Designing a minibinder against an HTH hxlR-type domain protein

The target, an HTH hxlR-type domain-containing protein from unclassified Acidobacteriota: MRLSECPVRPAIDVIEGKWKPILVNALKLRPLRFGQLQRHAPEATRKVLTEQLRELEEDQIVFRRTFGHAWEGVEYELTRYGRTLVPVLTLMAKWGKKHKKLMGPKKSLG

The starting design, an 80-residue minibinder: MKAKEARRELERLYKNMSPRAVDEIIRLLQQYLEESEQDDLVPVVMLLVELMMEPDIEKSKKIVKKLIKEIEKLEKKEEQ

Here is the predicted structure of the unmutated complex.
Amino acid sequence: MRLSECPVRPAIDVIEGKWKPILVNALKLRPLRFGQLQRHAPEATRKVLTEQLRELEEDQIVFRRTFGHAWEGVEYELTRYGRTLVPVLTLMAKWGKKHKKLMGPKKSLG
Amino acid sequence: MKAKEARRELERLYKNMSPRAVDEIIRLLQQYLEESEQDDLVPVVMLLVELMMEPDIEKSKKIVKKLIKEIEKLEKKEEQ
Repeated sequence: MRLSECPVRPAIDVIEGKWKPILVNALKLRPLRFGQLQRHAPEATRKVLTEQLRELEEDQIVFRRTFGHAWEGVEYELTRYGRTLVPVLTLMAKWGKKHKKLMGPKKSLG
Repeated sequence: MKAKEARRELERLYKNMSPRAVDEIIRLLQQYLEESEQDDLVPVVMLLVELMMEPDIEKSKKIVKKLIKEIEKLEKKEEQ
């Protein structure tokens, strides 16, 4: 089977981006404002974080909602479809934790 | 939370299935997944994803019944 035909490729395409898995995981319990999401990804620039949130919107994983005085207050929320990624990412995190233990103390992976 | 506790809660919620009960089951299983050290969680994840997308309560019951069986398998492994 060619790699481009592997069913895992579409899943990778959705979460591809340094911050996308972190953003999805941060949203698992409730909607969050941009500033709250920024605290989960402090190394991300505002521009990169905005771009990755837009990409998640395009993939129907998150949506924006307004509150209060509409255009000033925006929260992001997982769609019903997007929520299905949470348990998948939980498994990936468990695998990554075991991988990190296997490779030993490699700071570049941190 | 251990698999035994998760199974008991699943069975309690299964007896009185409703959209509210389904939401509680999803939250329960996500917590179990996050806390579990088991290596063979894929069947639970796949059924949980299926449940999260299922709008029909009767089909949800069938999925939850399968989830209970998978958690029972994990319970046996935790007791060994």

The site was mostly helical, running from target Arg80 to Lys98 and including Lys28 and the loop residue Leu29. Its middle offered Thr84, Val86, Pro87, Val88, Thr90 and Leu91, with basic residues on either side. The binder met it with helices 2 and 3 and the loop between them.

All structures and outcomes here came from computation, and none was measured in an experiment. Each round mutated the parent, meaning the best design up to that point, and was compared with it.

Round 1. V45L, in helix 3, was predicted to weaken binding. Leucine lay against the same target residues as valine, Pro87, Val88 and Leu91, and binder Met53 gained contact with target Tyr81. The contacts did not explain the loss, though the larger side chain may have fitted less comfortably. The parent was kept.

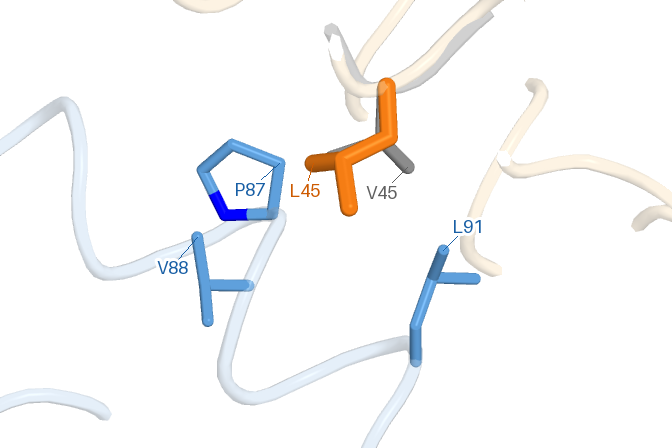
V45L beside target Pro87, Val88 and Leu91, with the old side chain gray, the new one orange and the target's residues blue. In every panel, a dashed line is a polar contact in that particular model; the discussion ignores those that don't recur across predictions.

Round 2. With Q30N+L48M+P55S, the modelled interaction got weaker, and the parent stayed. In helix 2, binder Gln30 had rested on target Val86 and hydrogen-bonded to Thr90, whereas the shorter asparagine hardly reached the surface. Binder Met48 kept leucine's contact with target Pro87, and loop position 55 still only grazed target Arg80. The losses at position 30 were a plausible cause, but that mutation was not tested alone.

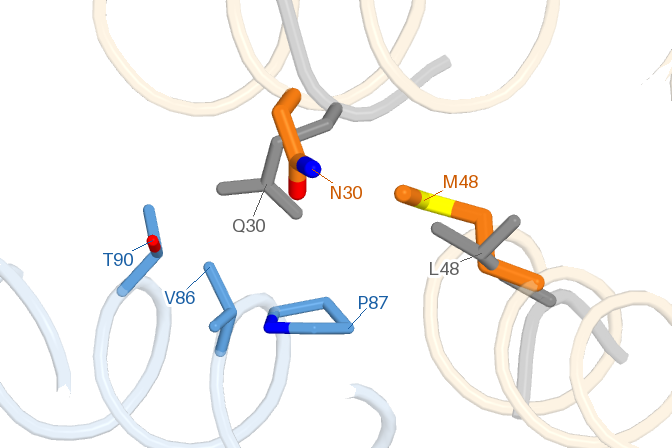
Q30N and L48M with target Val86, Pro87 and Thr90.

Round 3. E35N+E37S+D39L weakened predicted binding and was dropped. Binder positions 35 and 37 had little or no target contact before or after. In the loop, Leu39 replaced aspartate's salt bridge to target Lys98 with simple packing. The set also removed three negative charges near a basic surface, which may have mattered more than any single contact.

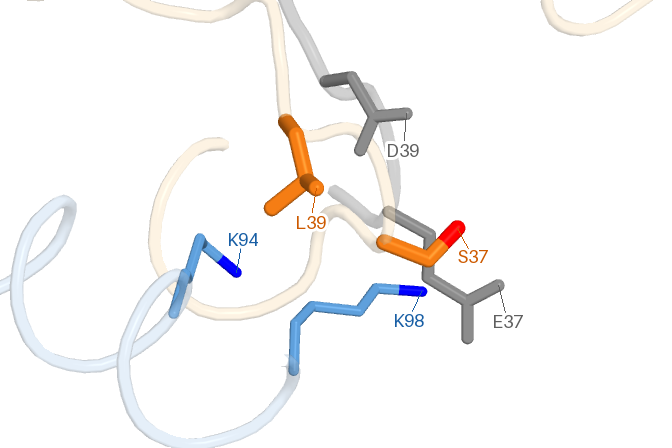
D39L and E37S with target Lys94 and Lys98.

Round 4. L41H, in helix 3, made the modelled interaction weaker and was not kept. Both side chains lay against target Lys94. Lysine has a long hydrocarbon stem, which probably suited leucine better than a polar ring.

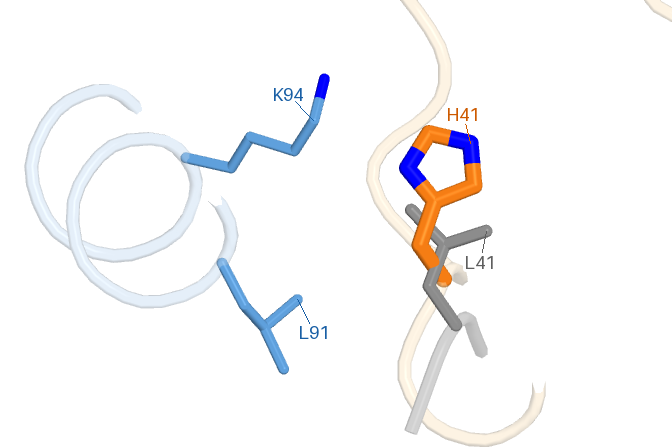
L41H with target Leu91 and Lys94.

Round 5. Predicted binding weakened with L48Y, leaving the parent in place. Tyrosine sat on target Pro87 as leucine had. Binder Leu33 gained contacts with target Pro87 and Thr90, while binder Val45 lost target Val88, suggesting that the bulky ring shifted the packing around it.

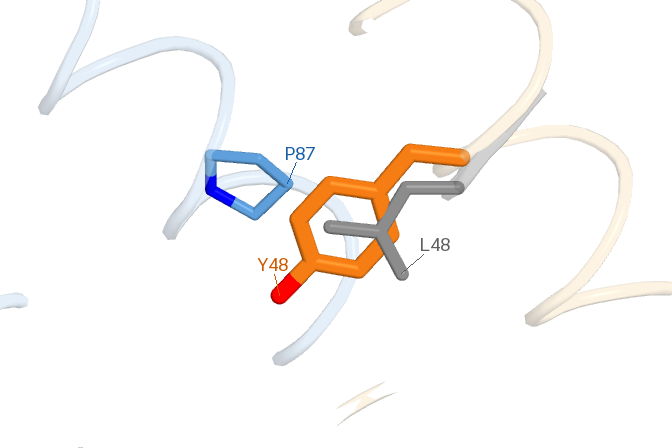
L48Y with target Pro87.

Round 6. V49M+E54S+P55Q was predicted to strengthen binding and became the parent. In helix 3, binder Val49 had only skimmed the target, but the longer methionine settled against Thr84 and Val88. In the following loop, Gln55 made fuller contact with target Arg80 than proline had, while position 54 remained marginal. Binder Met53 picked up target Tyr81, and binder Val45 lost target Val88. Longer reach at 49 and 55 may have helped, but the credit belonged to the set.

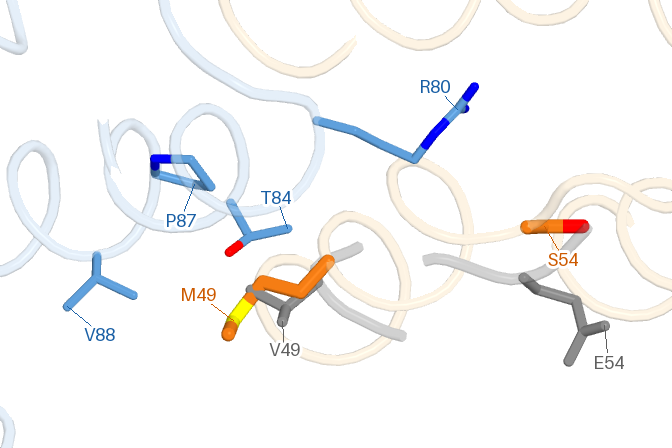
V49M and E54S with target Arg80, Thr84, Pro87 and Val88.

Round 7. Q30Y+E34R+L41I made the modelled interaction much weaker and was discarded. The variant could not be placed reliably, so its contacts were unknown. In the parent, binder Gln30 had hydrogen-bonded to target Thr90, Glu34 had formed a salt bridge with target Lys28, and Leu41 had covered target Leu91 and Lys94. Reversing the charge opposite Lys28 could have caused repulsion, although either of the other changes might also have been responsible.

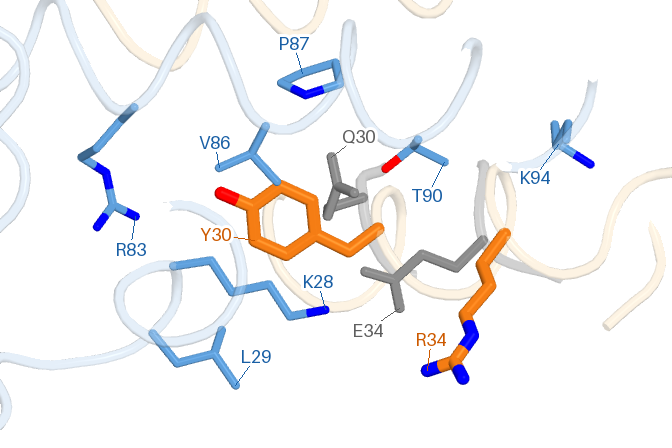
Q30Y and E34R with target residues including Lys28, Val86, Thr90 and Lys94.

Round 8. With M49Q, the modelled interaction got stronger, and the mutation was carried forward. Glutamine gave up methionine's contact with target Val88 but stayed against Thr84 and hydrogen-bonded to its backbone. Binder Met53 lost target Tyr81. An amide of about methionine's length apparently gained more from that bond than it gave up in packing.

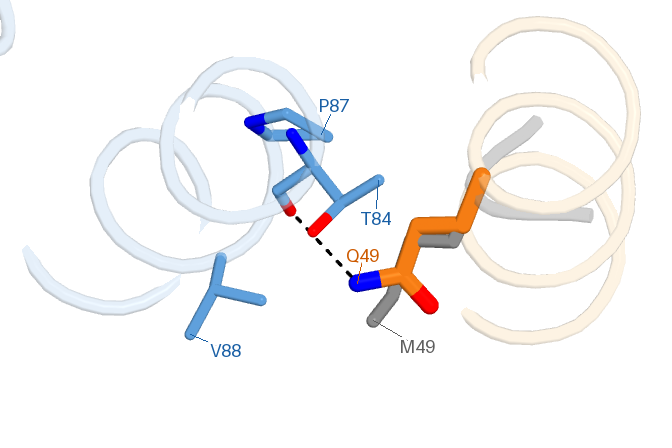
M49Q with target Thr84, Pro87 and Val88.

Round 9. D39T left predicted binding about the same, so the parent was retained. The salt bridge to target Lys98 disappeared, and threonine only brushed the lysine. This loop salt bridge therefore seemed dispensable, and its loss alone was an unlikely explanation for round 3.

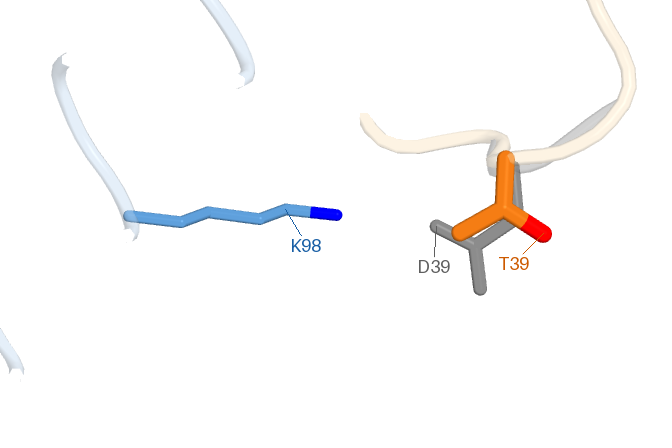
D39T with target Lys98.

Round 10. Q49V, restoring the starting residue, was predicted to weaken binding greatly. Valine touched target Thr84 but had no side-chain group able to bond to its backbone. Binder Met53 also lost target Arg80, and new backbone hydrogen bonds from binder Met52 and Ser54 to that arginine did not compensate. Together with round 8, this suggested that position 49 benefited from reach and a polar tip. Gln49 stayed.

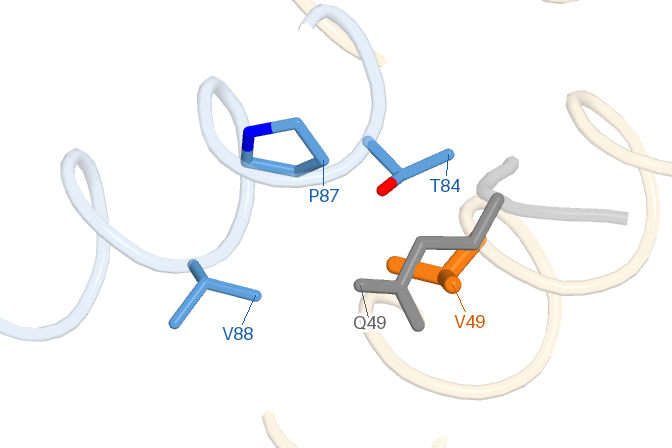
Q49V with target Thr84, Pro87 and Val88.

Round 11. S36Q+D39E+V45G sharply weakened the modelled interaction and was set aside. No dependable binding arrangement emerged. In the parent, the backbone of binder Ser36 had bonded to target Lys94, Asp39 had paired with target Lys98, and Val45 had covered target Pro87 and Leu91. Glycine removes a hydrophobic side chain and tends to destabilize helices, making it a likely but unproven cause.

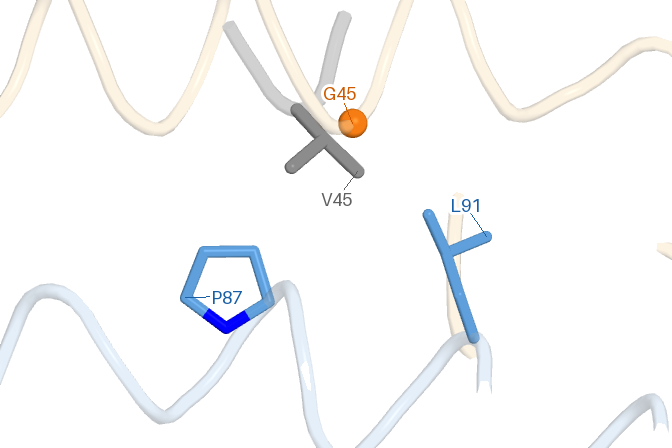
V45G with target Pro87 and Leu91.

Round 12. M52Q, in helix 3, brought a large drop in predicted binding and was rejected. Methionine had spanned target Arg83, Thr84 and Pro87. Glutamine hydrogen-bonded to the backbone of Arg83 but kept only the packing on Thr84. The same substitution had helped at binder position 49, but here broad nonpolar contact seemed worth more than a new bond.

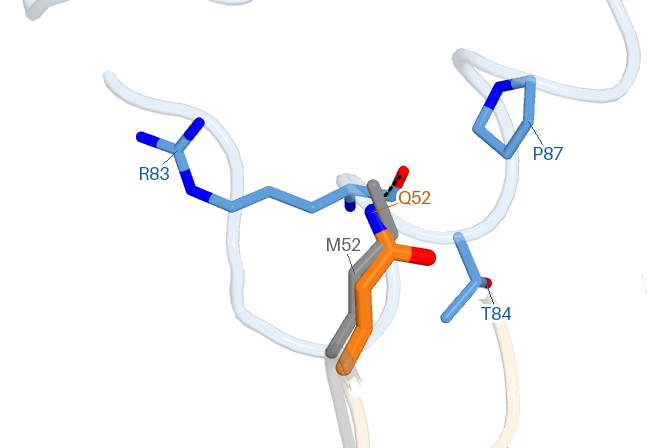
M52Q with target Arg83, Thr84 and Pro87.

Round 13. With V45T, the modelled interaction got much weaker, and valine was retained. Threonine, nearly identical in shape, still contacted target Pro87 and Leu91. Binder Met52 lost target Arg83, while binder Ser54 gained a backbone bond to target Arg80. Placing a hydroxyl against a hydrophobic patch was probably costly. Taken with round 1, position 45 appeared sensitive to both size and polarity.

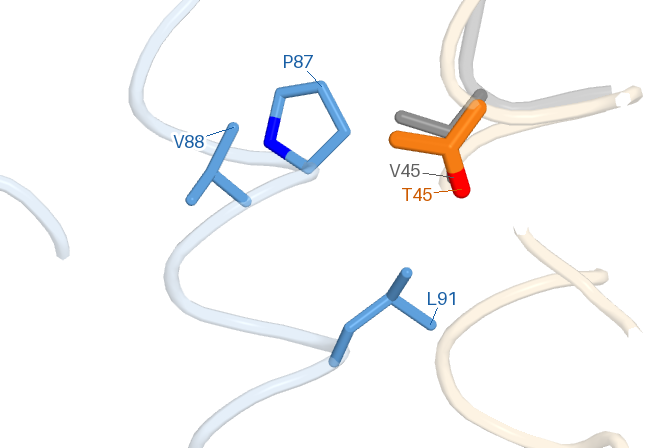
V45T with target Pro87, Val88 and Leu91.

Round 14. L33K, in helix 2, was predicted to weaken binding severely and was not adopted. The variant's position on the target was uncertain. Binder Leu33 had bonded to target Lys94 through its backbone, which lysine could also do in principle, so that contact did not explain the result. Added positive charge near Lys94, or disturbed packing within the binder, might have.

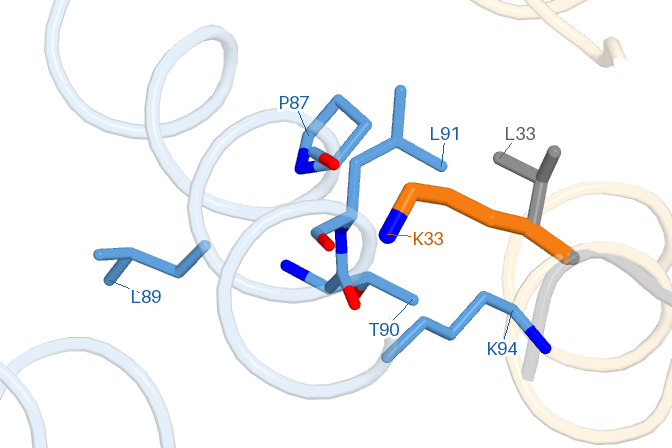
L33K laid onto the parent's pose, with target Pro87, Leu89, Thr90, Leu91 and Lys94.

Round 15. R27F, also in helix 2, made no appreciable difference to the modelled interaction, and the parent stood. Arginine had hydrogen-bonded to the backbone of target Leu29, whereas phenylalanine leaned against that residue. The two kinds of contact seemed to be a roughly even trade.

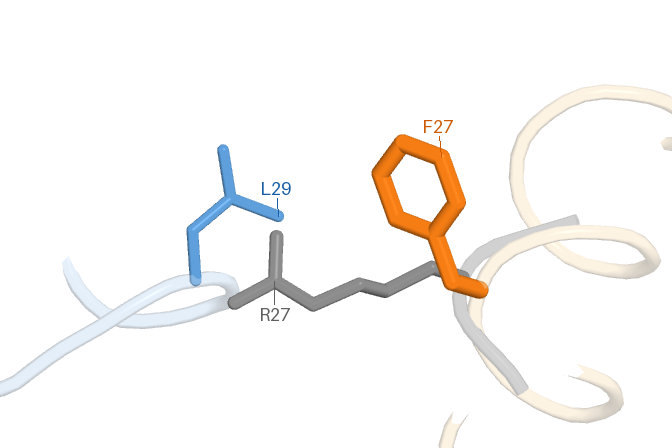
R27F with target Leu29.

Round 16. Q30M strengthened predicted binding and gave a new parent. Methionine exchanged glutamine's hydrogen bond to target Thr90 for contact with target Val86. Along the same helix, binder Asp23 gained a salt bridge with target Arg83, and binder Arg27 now rested against target Leu29. A flexible nonpolar side chain probably suited Val86 and let helix 2 sit more closely.

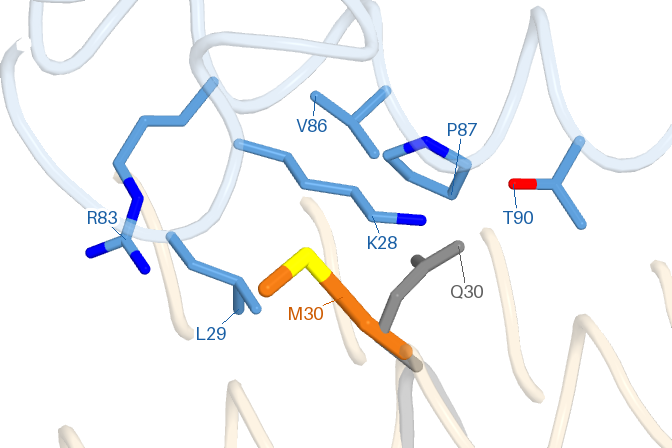
Q30M with target residues including Leu29, Arg83, Val86 and Thr90.

Round 17. D23S+M30R+L33M made the modelled interaction far weaker and was discarded. No trustworthy complex was obtained. The set removed the acid that had paired with target Arg83, put a positive charge where methionine had met target Val86, and altered binder position 33, whose backbone had bonded to target Lys94. Their separate effects could not be told apart.

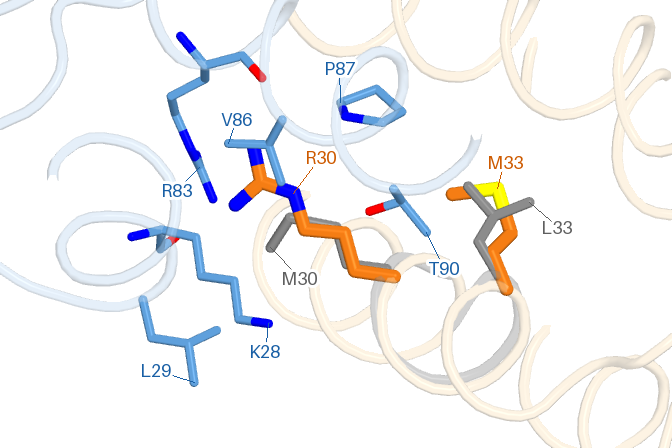
M30R and L33M laid onto the parent's pose, with target residues including Lys28, Arg83, Val86 and Thr90.

The best design came from round 16 and differed from the start by Q30M+V49Q+E54S+P55Q. It was predicted to bind much more strongly than the starting design, and its interface was modelled with confidence.

Its sequence: MKAKEARRELERLYKNMSPRAVDEIIRLLMQYLEESEQDDLVPVVMLLQELMMSQDIEKSKKIVKKLIKEIEKLEKKEEQ

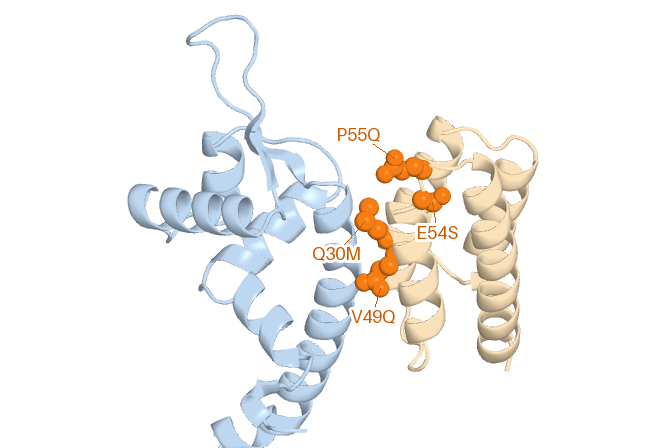
The whole final complex, with the target pale blue, the binder pale orange and the side chains that differ from the start as orange spheres.

For this target, the predictions favored a closely fitted nonpolar center: binder Val45 on target Pro87 and Leu91, Leu48 on Pro87, Leu41 on Leu91 and Lys94, Met52 across Arg83, Thr84 and Pro87, and Met30 on Val86. Binder position 49 did best with glutamine, which reached the backbone of target Thr84.

Around that center, the favored design paired binder Asp23 and Glu34 with target Arg83 and Lys28, and the backbone of binder residues 33, 34 and 36 bonded to target Lys94. Binder Met53 and Gln55 lay against target Arg80. The separate value of these contacts was not established, while binder positions 27 and 39 each tolerated a change of chemistry.

The predictions argued against polar replacements at binder positions 41, 45 and 52, extra bulk at 45 and 48, and a return to valine at 49. They also disfavored every variant that put a new basic residue in helix 2, although only L33K was tested alone.